# Mutating a nanobody against CutA

A tryptophan, set in a strand near a tyrosine and an arginine, is the most distinctive residue of this site on the divalent-cation tolerance protein CutA from the Bacteroidota/Chlorobiota group. The binder was a nanobody (VHH), numbered here sequentially along its chain, as is the target. All structures were computed, and every effect below is a model's assessment of the interface, not a measurement.

Target sequence: MGTEFILVLTTIEKYLNAVQIAKVLIAEKLAACCTILQNATSFYEWQGALEDRKENVLLIKTTKVKFEALRNRIVELHTDKVPEIISVKIDDGLKEYLSWVEATTM

Starting nanobody: QVQLVESGGGLVQAGGSLRLSCAASGFTFSKTNMHWYRQAPGKEREWVAAISNDSIFIHYADSVKGRFTISRDNAKNTVYLQMNSLKPEDTAVYYCNVDLKEEDRPSRSYWGQGTQVTVSS

Modelled complex:
């Protein structure tokens, strides 16, 4: 089939910013569903120092063709200079759910 | 340089009201989301309320929902917290907060000096 479905992950420290991103992406039909997982802790190195922070993880369900617009919109709304925005291909899923994802993002 | 200056705190009886203000300077206020936090004696700082740059998205902690109202005036670079039906449990130092993008790090959090709110029974 021609439609590629993706799961996009992004992380952000403040909950309101996560909510803003989720609602904006849905209202603009860039995503079908955004789930926010609170109270994550991220560990990473930045400029030679080990850092950690509490963050919210957004799980964003959409289609491949929407990725560029979605990414650009998240960059505009995000508070990090270089935000984590990555996609994973959805290999398979409930057909009715995936059809809804496609229809909702048209 | 970034500055956040809170005002409007004071002593008030339970059931009363106060309006806090936070004057912001040194950044493009109209492009940022703003937050209020509070810290009671002997407790961790806790989040209270947040408002998006355009006031479309507003969120409150459960403990203040229905009693507190956050708002902003982008022309005056000011965010407000209207606090109604105050309880002794609302006694705390209230801080406003903003996160900004920085060239030399992922982001940076800025805080005001705080304003004391004391609610007596």
């Amino acid at each position: 089939m021609g439609t590629e479905f993706i799961l996009v992950l992004t992380t952000i420290e403040k909950y309101l910013n996560a909510v803003q991103i989720a609602k904006v992406l849905i209202a603009e039909k860039l995503a079908a569903c955004c789930t926010i997982l609170q109270n994550a802790t991220s560990f990473y190195e930045w400029q030679g120092a080990l850092e950690d922070r509490k963050e919210n993880v957004l799980l964003i369900k959409t289609t491949k063709v929407k990725f560029e617009a979605l990414r650009n919109r998240i960059v505009e709304l995000h508070t990090d200079k270089v935000p984590e925005i990555i996609s994973v291909k959805i290999d398979d899923g409930l057909k009715e759910y995936l059809s809804w994802v496609e229809a909702t993002t048209m | 340089q970034v500055q956040l200056v809170e005002s409007g705190g004071g002593l008030v009886q339970a059931g009363g009201s106060l309006r806090l203000s936070c004057a912001a300077s040194g950044f493009t206020f109209s492009k940022t989301n703003m937050h209020w936090y509070r810290q009671a004696p002997g407790k961790e700082r806790e989040w209270v309320a947040a408002i998006s740059n355009d006031s479309i998205f507003i969120h409150y902690a459960d403990s203040v929902k229905g009693r507190f109202t956050i708002s902003r005036d982008n022309a005056k670079n000011t965010v407000y917290l209207q606090m109604n039906s105050l309880k002794p449990e609302d006694t705390a130092v209230y801080y406003c907060n903003v996160d900004l993008k920085e060239e030399d790090r992922p982001s940076r959090s800025y805080w005001g000096q705080g304003t004391q709110v004391t609610v007596s029974s």

In the starting model, the binder's CDR1 and CDR2 met the target helix bearing Tyr15, Leu16 and Gln20. CDR3 reached across the target's Lys14 and the loop around Asp80 to the tryptophan, Trp46. Mutations always refer to the binder, and each variant was built on the running best, initially this starting design.

## Lys101Pro and Arg105Phe

Lys101Pro with Arg105Phe in CDR3 produced looser predicted binding than the starting design. Lys101 had lain along the target's Thr79, Asp80 and Lys81 and hydrogen-bonded to the Val75 backbone, while Arg105 only grazed Trp46 and Lys81. Proline lacks lysine's reach and amino group, a plausible cost, but the variant had no reliable pose and the mutations could not be separated.

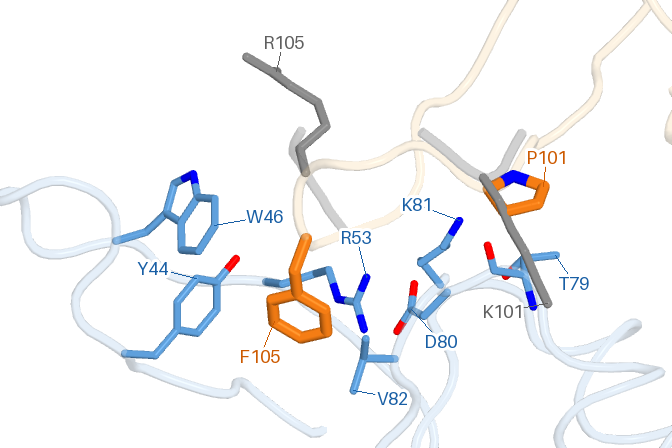
Lys101Pro and Arg105Phe near the target's Trp46 and Thr79 to Val82, with old side chains gray, new ones orange and target residues blue. In every panel, a dashed line is a polar contact in that particular model; some don't hold up in repeat predictions, and the text doesn't count them.

## Lys101Gly and Pro106Leu

Checked in silico, Lys101Gly with Pro106Leu looked like a large downgrade. The lysine side chain went again, along with a proline that had rested against the target's Trp46 and made a backbone hydrogen bond with Lys81. Both mutations could make CDR3 floppier, although the model placed the binder too uncertainly to confirm that.

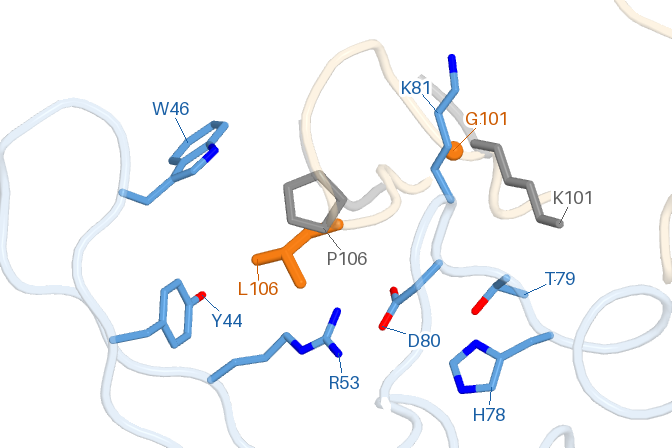
Lys101Gly and Pro106Leu with the target's Trp46 and His78 to Lys81.

## Asp104Glu and Pro106Phe

The model suggested that Asp104Glu with Pro106Phe enhanced recognition of the target. Asp104 had bonded to the target's Gln47 through its own backbone; the longer glutamate hydrogen-bonded to Gln47 and also lay against Trp46. Phe106 spread over Tyr44, Trp46 and Arg53, a natural setting for an aromatic ring.

Elsewhere, the binder's Arg105 gained backbone hydrogen bonds with Lys81 and Val82, and Asn53 bonded to Gln20, while Glu103 lost its salt bridge to Lys81. The pair shared the credit and entered the running best.

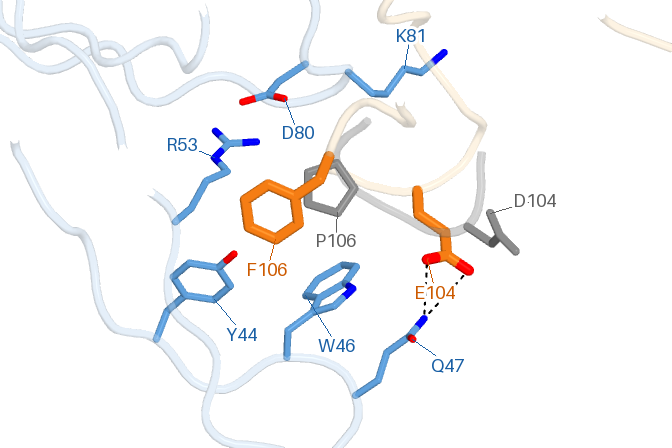
Asp104Glu and Pro106Phe beside the target's Tyr44, Trp46, Gln47 and Arg53.

## Ile58Met

Ile58Met in CDR2 gave weaker predicted binding than the running best. Either side chain only brushed the target's Leu16, so local contacts did not explain the result. The binder's distant Ser107 lost a hydrogen bond to Asp80, perhaps through a small shift in pose.

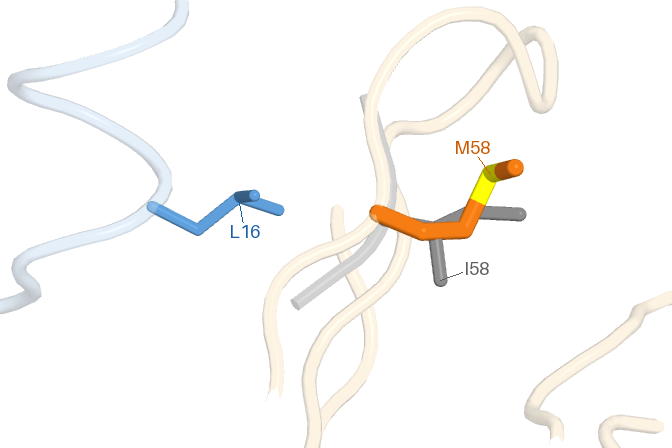
Ile58Met next to the target's Leu16.

## Phe106Ile

Phe106Ile looked like a downgrade in silico. Isoleucine still touched the target's Tyr44 and Trp46 but no longer Arg53. The binder's Glu104 also lost its bond to Gln47, and Arg105 lost both its Trp46 contact and its backbone bond with Lys81. Hydrophobicity alone seemed insufficient: the broad ring probably helped seat the neighboring residues too.

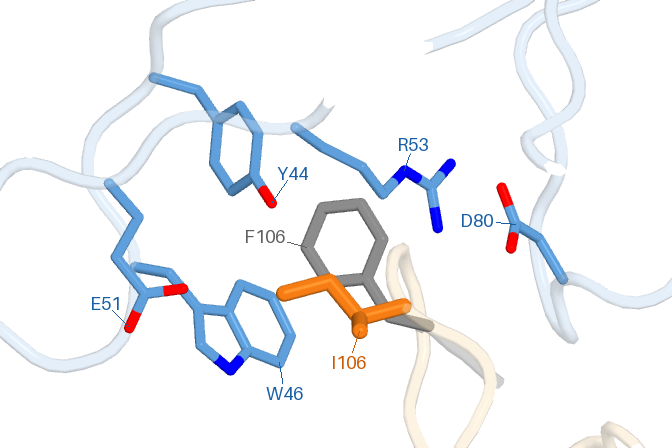
Phe106Ile against the target's Tyr44, Trp46 and Arg53.

## Asn33Leu

According to the model, Asn33Leu in CDR1 greatly hindered recognition. Asn33 had touched the target's Leu16 while hydrogen-bonding to Asn17 and Gln20. Leucine is similar in size but cannot make those bonds, which may be why no dependable pose emerged.

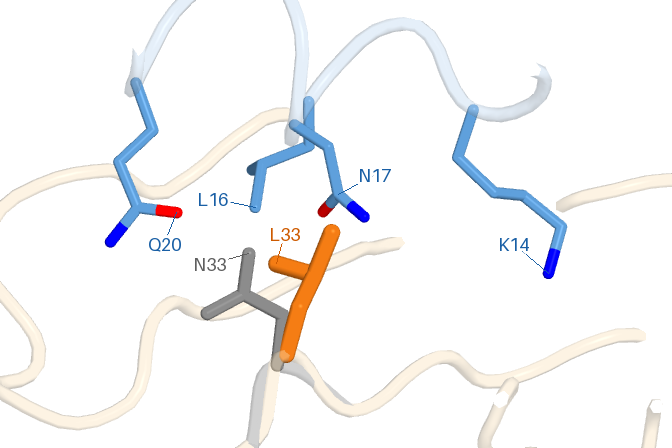
Asn33Leu, laid onto the earlier design's pose, with the target's Leu16, Asn17 and Gln20.

## Ala50Met and Leu100Gln

Ala50Met with Leu100Gln produced much looser predicted binding. Ala50 in CDR2 had sat against the target's Leu16, whereas Leu100 in CDR3 was only at the fringe of Thr79. Methionine may have crowded Leu16, but with no trustworthy pose, the glutamine could equally have been responsible.

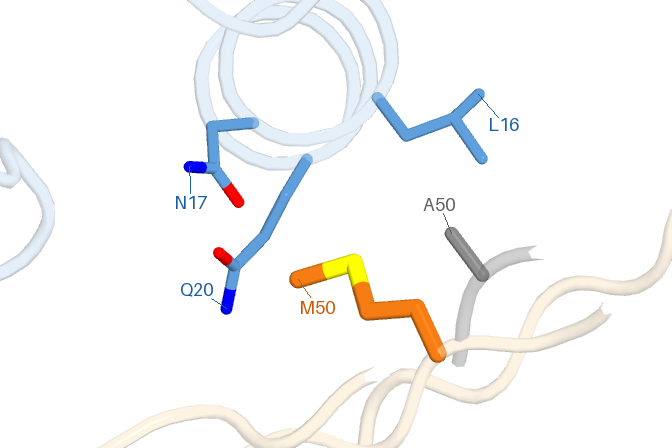
Ala50Met near the target's Leu16, Asn17 and Gln20.

## His59Val

Checked computationally, His59Val in CDR2 looked like a major upgrade. Histidine had contacted only the target's Tyr15, while valine nestled against Tyr15, Leu16 and Val19. A compact, nonpolar side chain apparently fitted this hydrophobic helix face better than a polar ring. Although the binder's Asn53 lost its bond to Gln20, this variant became the running best.

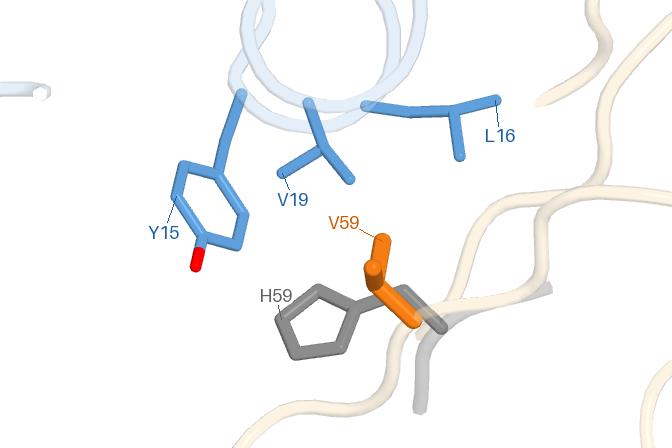
His59Val against the target's Tyr15, Leu16 and Val19.

## Asn33Thr and Asn53Gly

The model indicated that Asn33Thr with Asn53Gly severely impaired recognition, and it could not settle on a pose. The binder's Asn53 in CDR2 had by then only skimmed the target's Gln20. Threonine at 33 is polar but may be too short to replace the amide's bonds to Asn17 and Gln20, though the glycine could also have contributed.

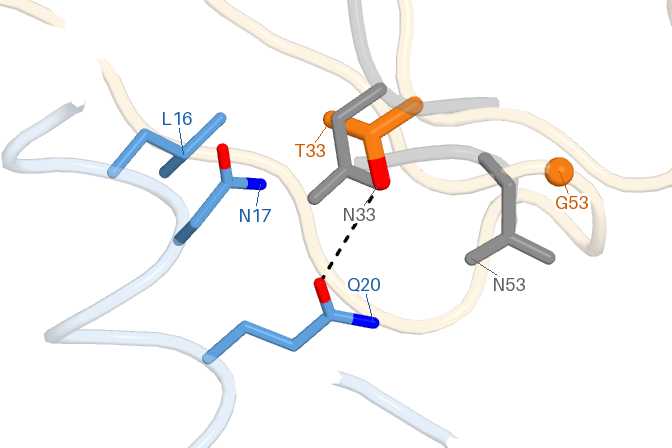
Asn33Thr and Asn53Gly by the target's Leu16, Asn17 and Gln20.

## Ser107Asn and Ser109Glu

Ser107Asn with Ser109Glu in CDR3 produced tighter predicted binding than the running best. Asn107 preserved serine's contact with the target's Thr79 and its hydrogen bonds to Asp80, and added bonds to Glu13 and Thr79. Ser109 had scarcely reached the target's Lys14, but Glu109 formed a salt bridge with it. Both longer side chains found polar partners, so either could have driven the gain, and both were carried forward.

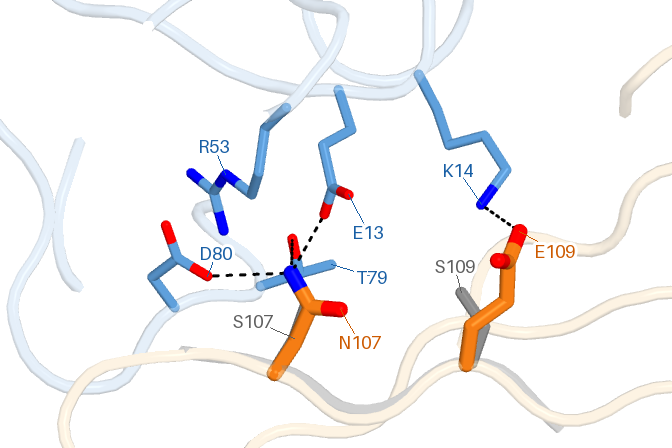
Ser107Asn and Ser109Glu with the target's Glu13, Lys14, Thr79 and Asp80.

## Phe57Arg and Arg105His

In silico, Phe57Arg with Arg105His looked like a steep downgrade. Phe57 in CDR2 had covered the target's Gln20, Lys23 and Val24, and arginine there would bring a positive charge near Lys23. Arg105 had lain against Val82 and bonded to the backbone of Lys81 and Val82, an arrangement the shorter histidine might disturb. Without a credible pose, both explanations remained guesses.

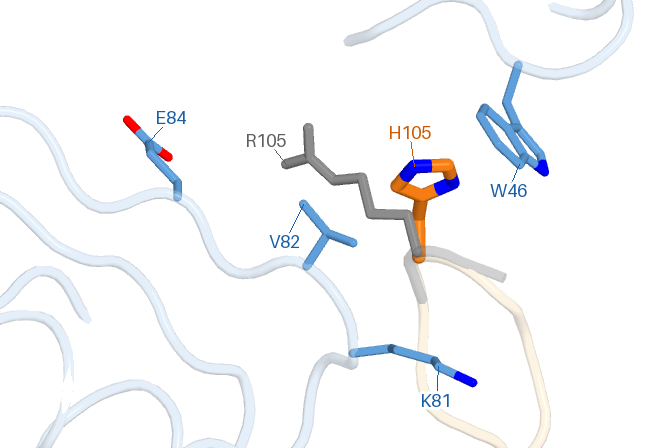
Arg105His near the target's Trp46, Lys81, Val82 and Glu84.

## Arg108Lys

The model suggested that Arg108Lys did not appreciably affect recognition. Neither side chain kept a lasting contact with the target, and the swap preserved the charge at this CDR3 position. The running best retained arginine.

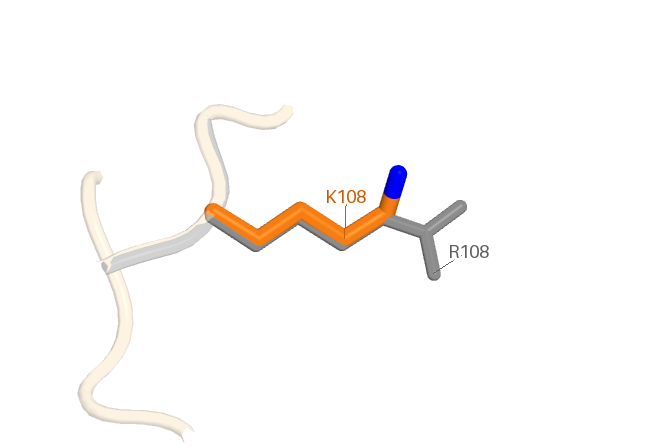
Arg108Lys, with no target residue close enough to draw.

## Arg105Pro and Phe106Gly

Arg105Pro with Phe106Gly gave far looser predicted binding. Pro105 touched the target's Trp46 but lacked arginine's backbone bonds with Lys81 and Val82, consistent with proline having no backbone NH. Gly106 picked up a backbone bond with Lys81 but left Tyr44, Trp46 and Arg53 without their ring partner. Hydrogen bonds from the binder's Asn33 to Asn17, Glu104 to Gln47 and the Asn107 backbone to Asp80 also vanished, suggesting wider disruption.

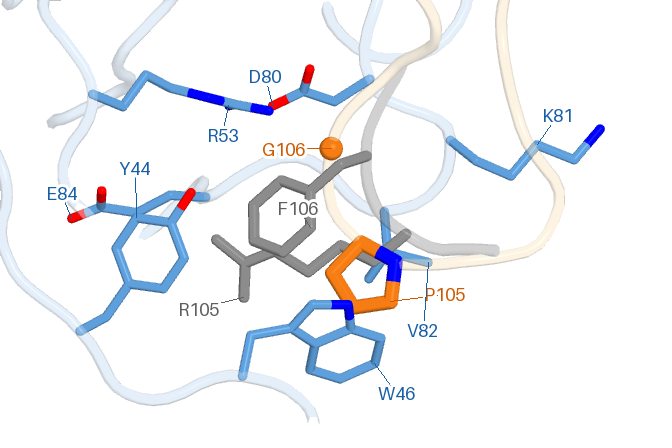
Arg105Pro and Phe106Gly with the target's Tyr44, Trp46, Arg53, Lys81 and Val82.

## Glu104Leu and Phe106Met

Checked in silico, Glu104Leu with Phe106Met looked like a substantial downgrade. Leu104 lost the contact with the target's Trp46 and held Gln47 only through its own backbone. Met106 kept Tyr44 and Trp46, reached Asp80 and took over the Lys81 backbone bond from the binder's Arg105, but missed Arg53.

Farther off, the binder's Asn33 lost its bond to Asn17, His35 left Leu16, and Glu109 sat near the like-charged Glu13. This variant alone could not show which mutation mattered.

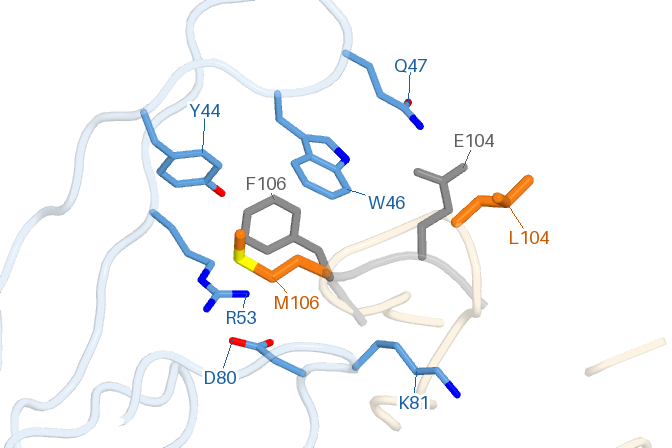
Glu104Leu and Phe106Met by the target's Tyr44, Trp46, Gln47 and Arg53.

## Asn33Phe and Asp99Ser

The model suggested that Asn33Phe with Asp99Ser strongly hindered recognition, leaving the pose unresolved. Phenylalanine replaced the amide that had bonded to the target's Asn17 and Gln20. Asp99 in CDR3 had touched Thr79 and formed a salt bridge with Lys14, despite lying near the like-charged Glu13. Serine would remove that repulsion but also the bridge, so either mutation could have been costly.

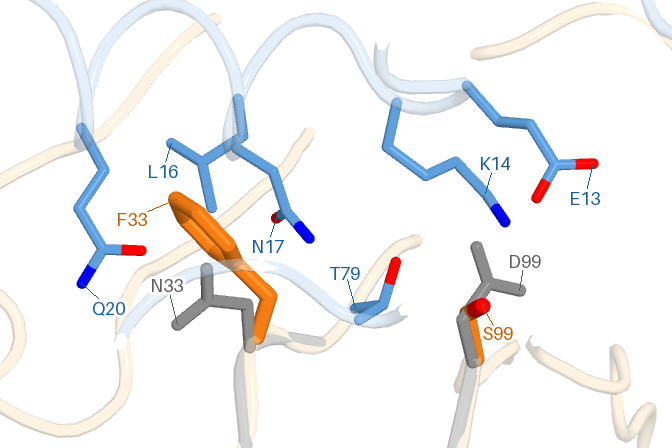
Asn33Phe and Asp99Ser, laid onto the earlier design's pose, with the target's Glu13, Lys14, Asn17 and Gln20.

## Glu104Leu

Glu104Leu alone produced much weaker predicted binding than the running best. Leucine contacted the target's Trp46 but made no hydrogen bond to Gln47. The binder's His35 left Leu16, Arg105 lost a bond to the Val82 backbone, and Asn107 lost its bond to Thr79. Glutamate's polar tip therefore seemed important, and leucine was enough for a large loss even with Phe106 intact.

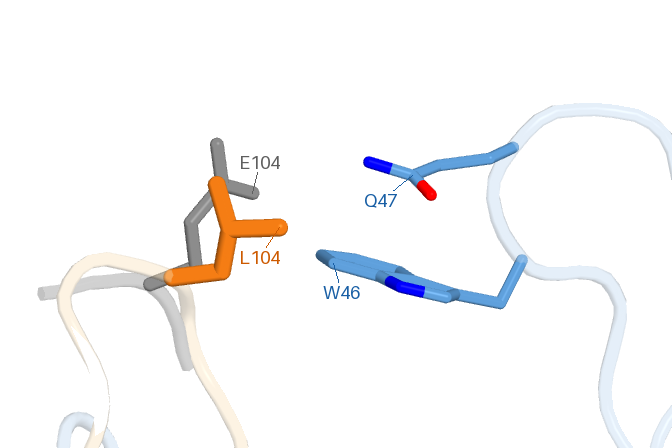
Glu104Leu beside the target's Trp46 and Gln47.

## Ser52Arg

Ser52Arg in CDR2 looked like a severe downgrade in silico. Serine had made only glancing contact with the target's Leu16 and Gln20. Arginine may have been too bulky for the gap, though the pose was too uncertain to show a clash.

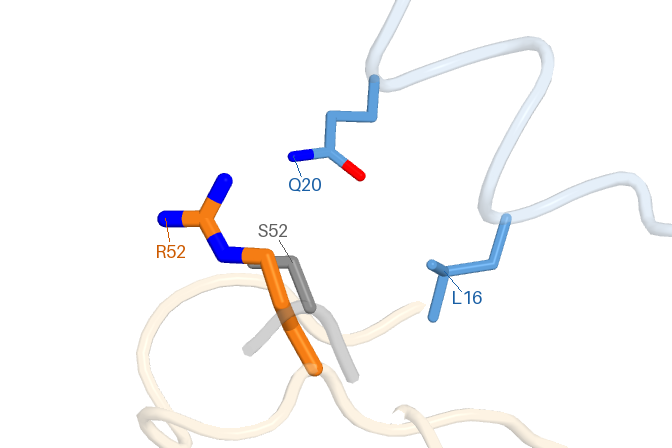
Ser52Arg near the target's Leu16 and Gln20.

## The resulting design

The overall best carried His59Val, Asp104Glu, Pro106Phe, Ser107Asn and Ser109Glu. Its interface was modelled with confidence, and its predicted binding was far better than that of the starting nanobody.

Final sequence: QVQLVESGGGLVQAGGSLRLSCAASGFTFSKTNMHWYRQAPGKEREWVAAISNDSIFIVYADSVKGRFTISRDNAKNTVYLQMNSLKPEDTAVYYCNVDLKEEERFNREYWGQGTQVTVSS

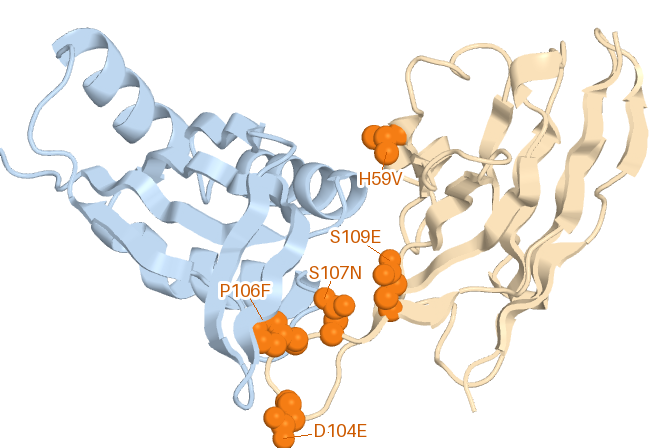
The whole final complex, with the target pale blue, the binder pale orange and side chains that differ from the start as orange spheres.

## What this target wants

On the target's helix, the predictions favored a compact hydrophobic valine at binder position 59 against Tyr15 and Leu16, and an asparagine at 33 to bond with Asn17 and Gln20. The best design also kept Phe57 over Lys23 and Val24, and small side chains at 50 and 52.

Around the target's Trp46, they favored an aromatic ring at 106 spanning Tyr44 to Arg53, and a glutamate at 104 reaching Gln47. The target's Lys14 was paired with acidic residues at 99 and 109, and its Thr79 to Val82 loop with Lys101, the backbone of Arg105 and the amide of Asn107. Those last preferences are less certain, because the positions were only changed in pairs.

The predictions argued against nonpolar replacements at 33 or 104, giving up the ring at 106, arginine at 52 and methionine at 58. More tentatively, they disfavored proline or glycine at 101 and proline at 105.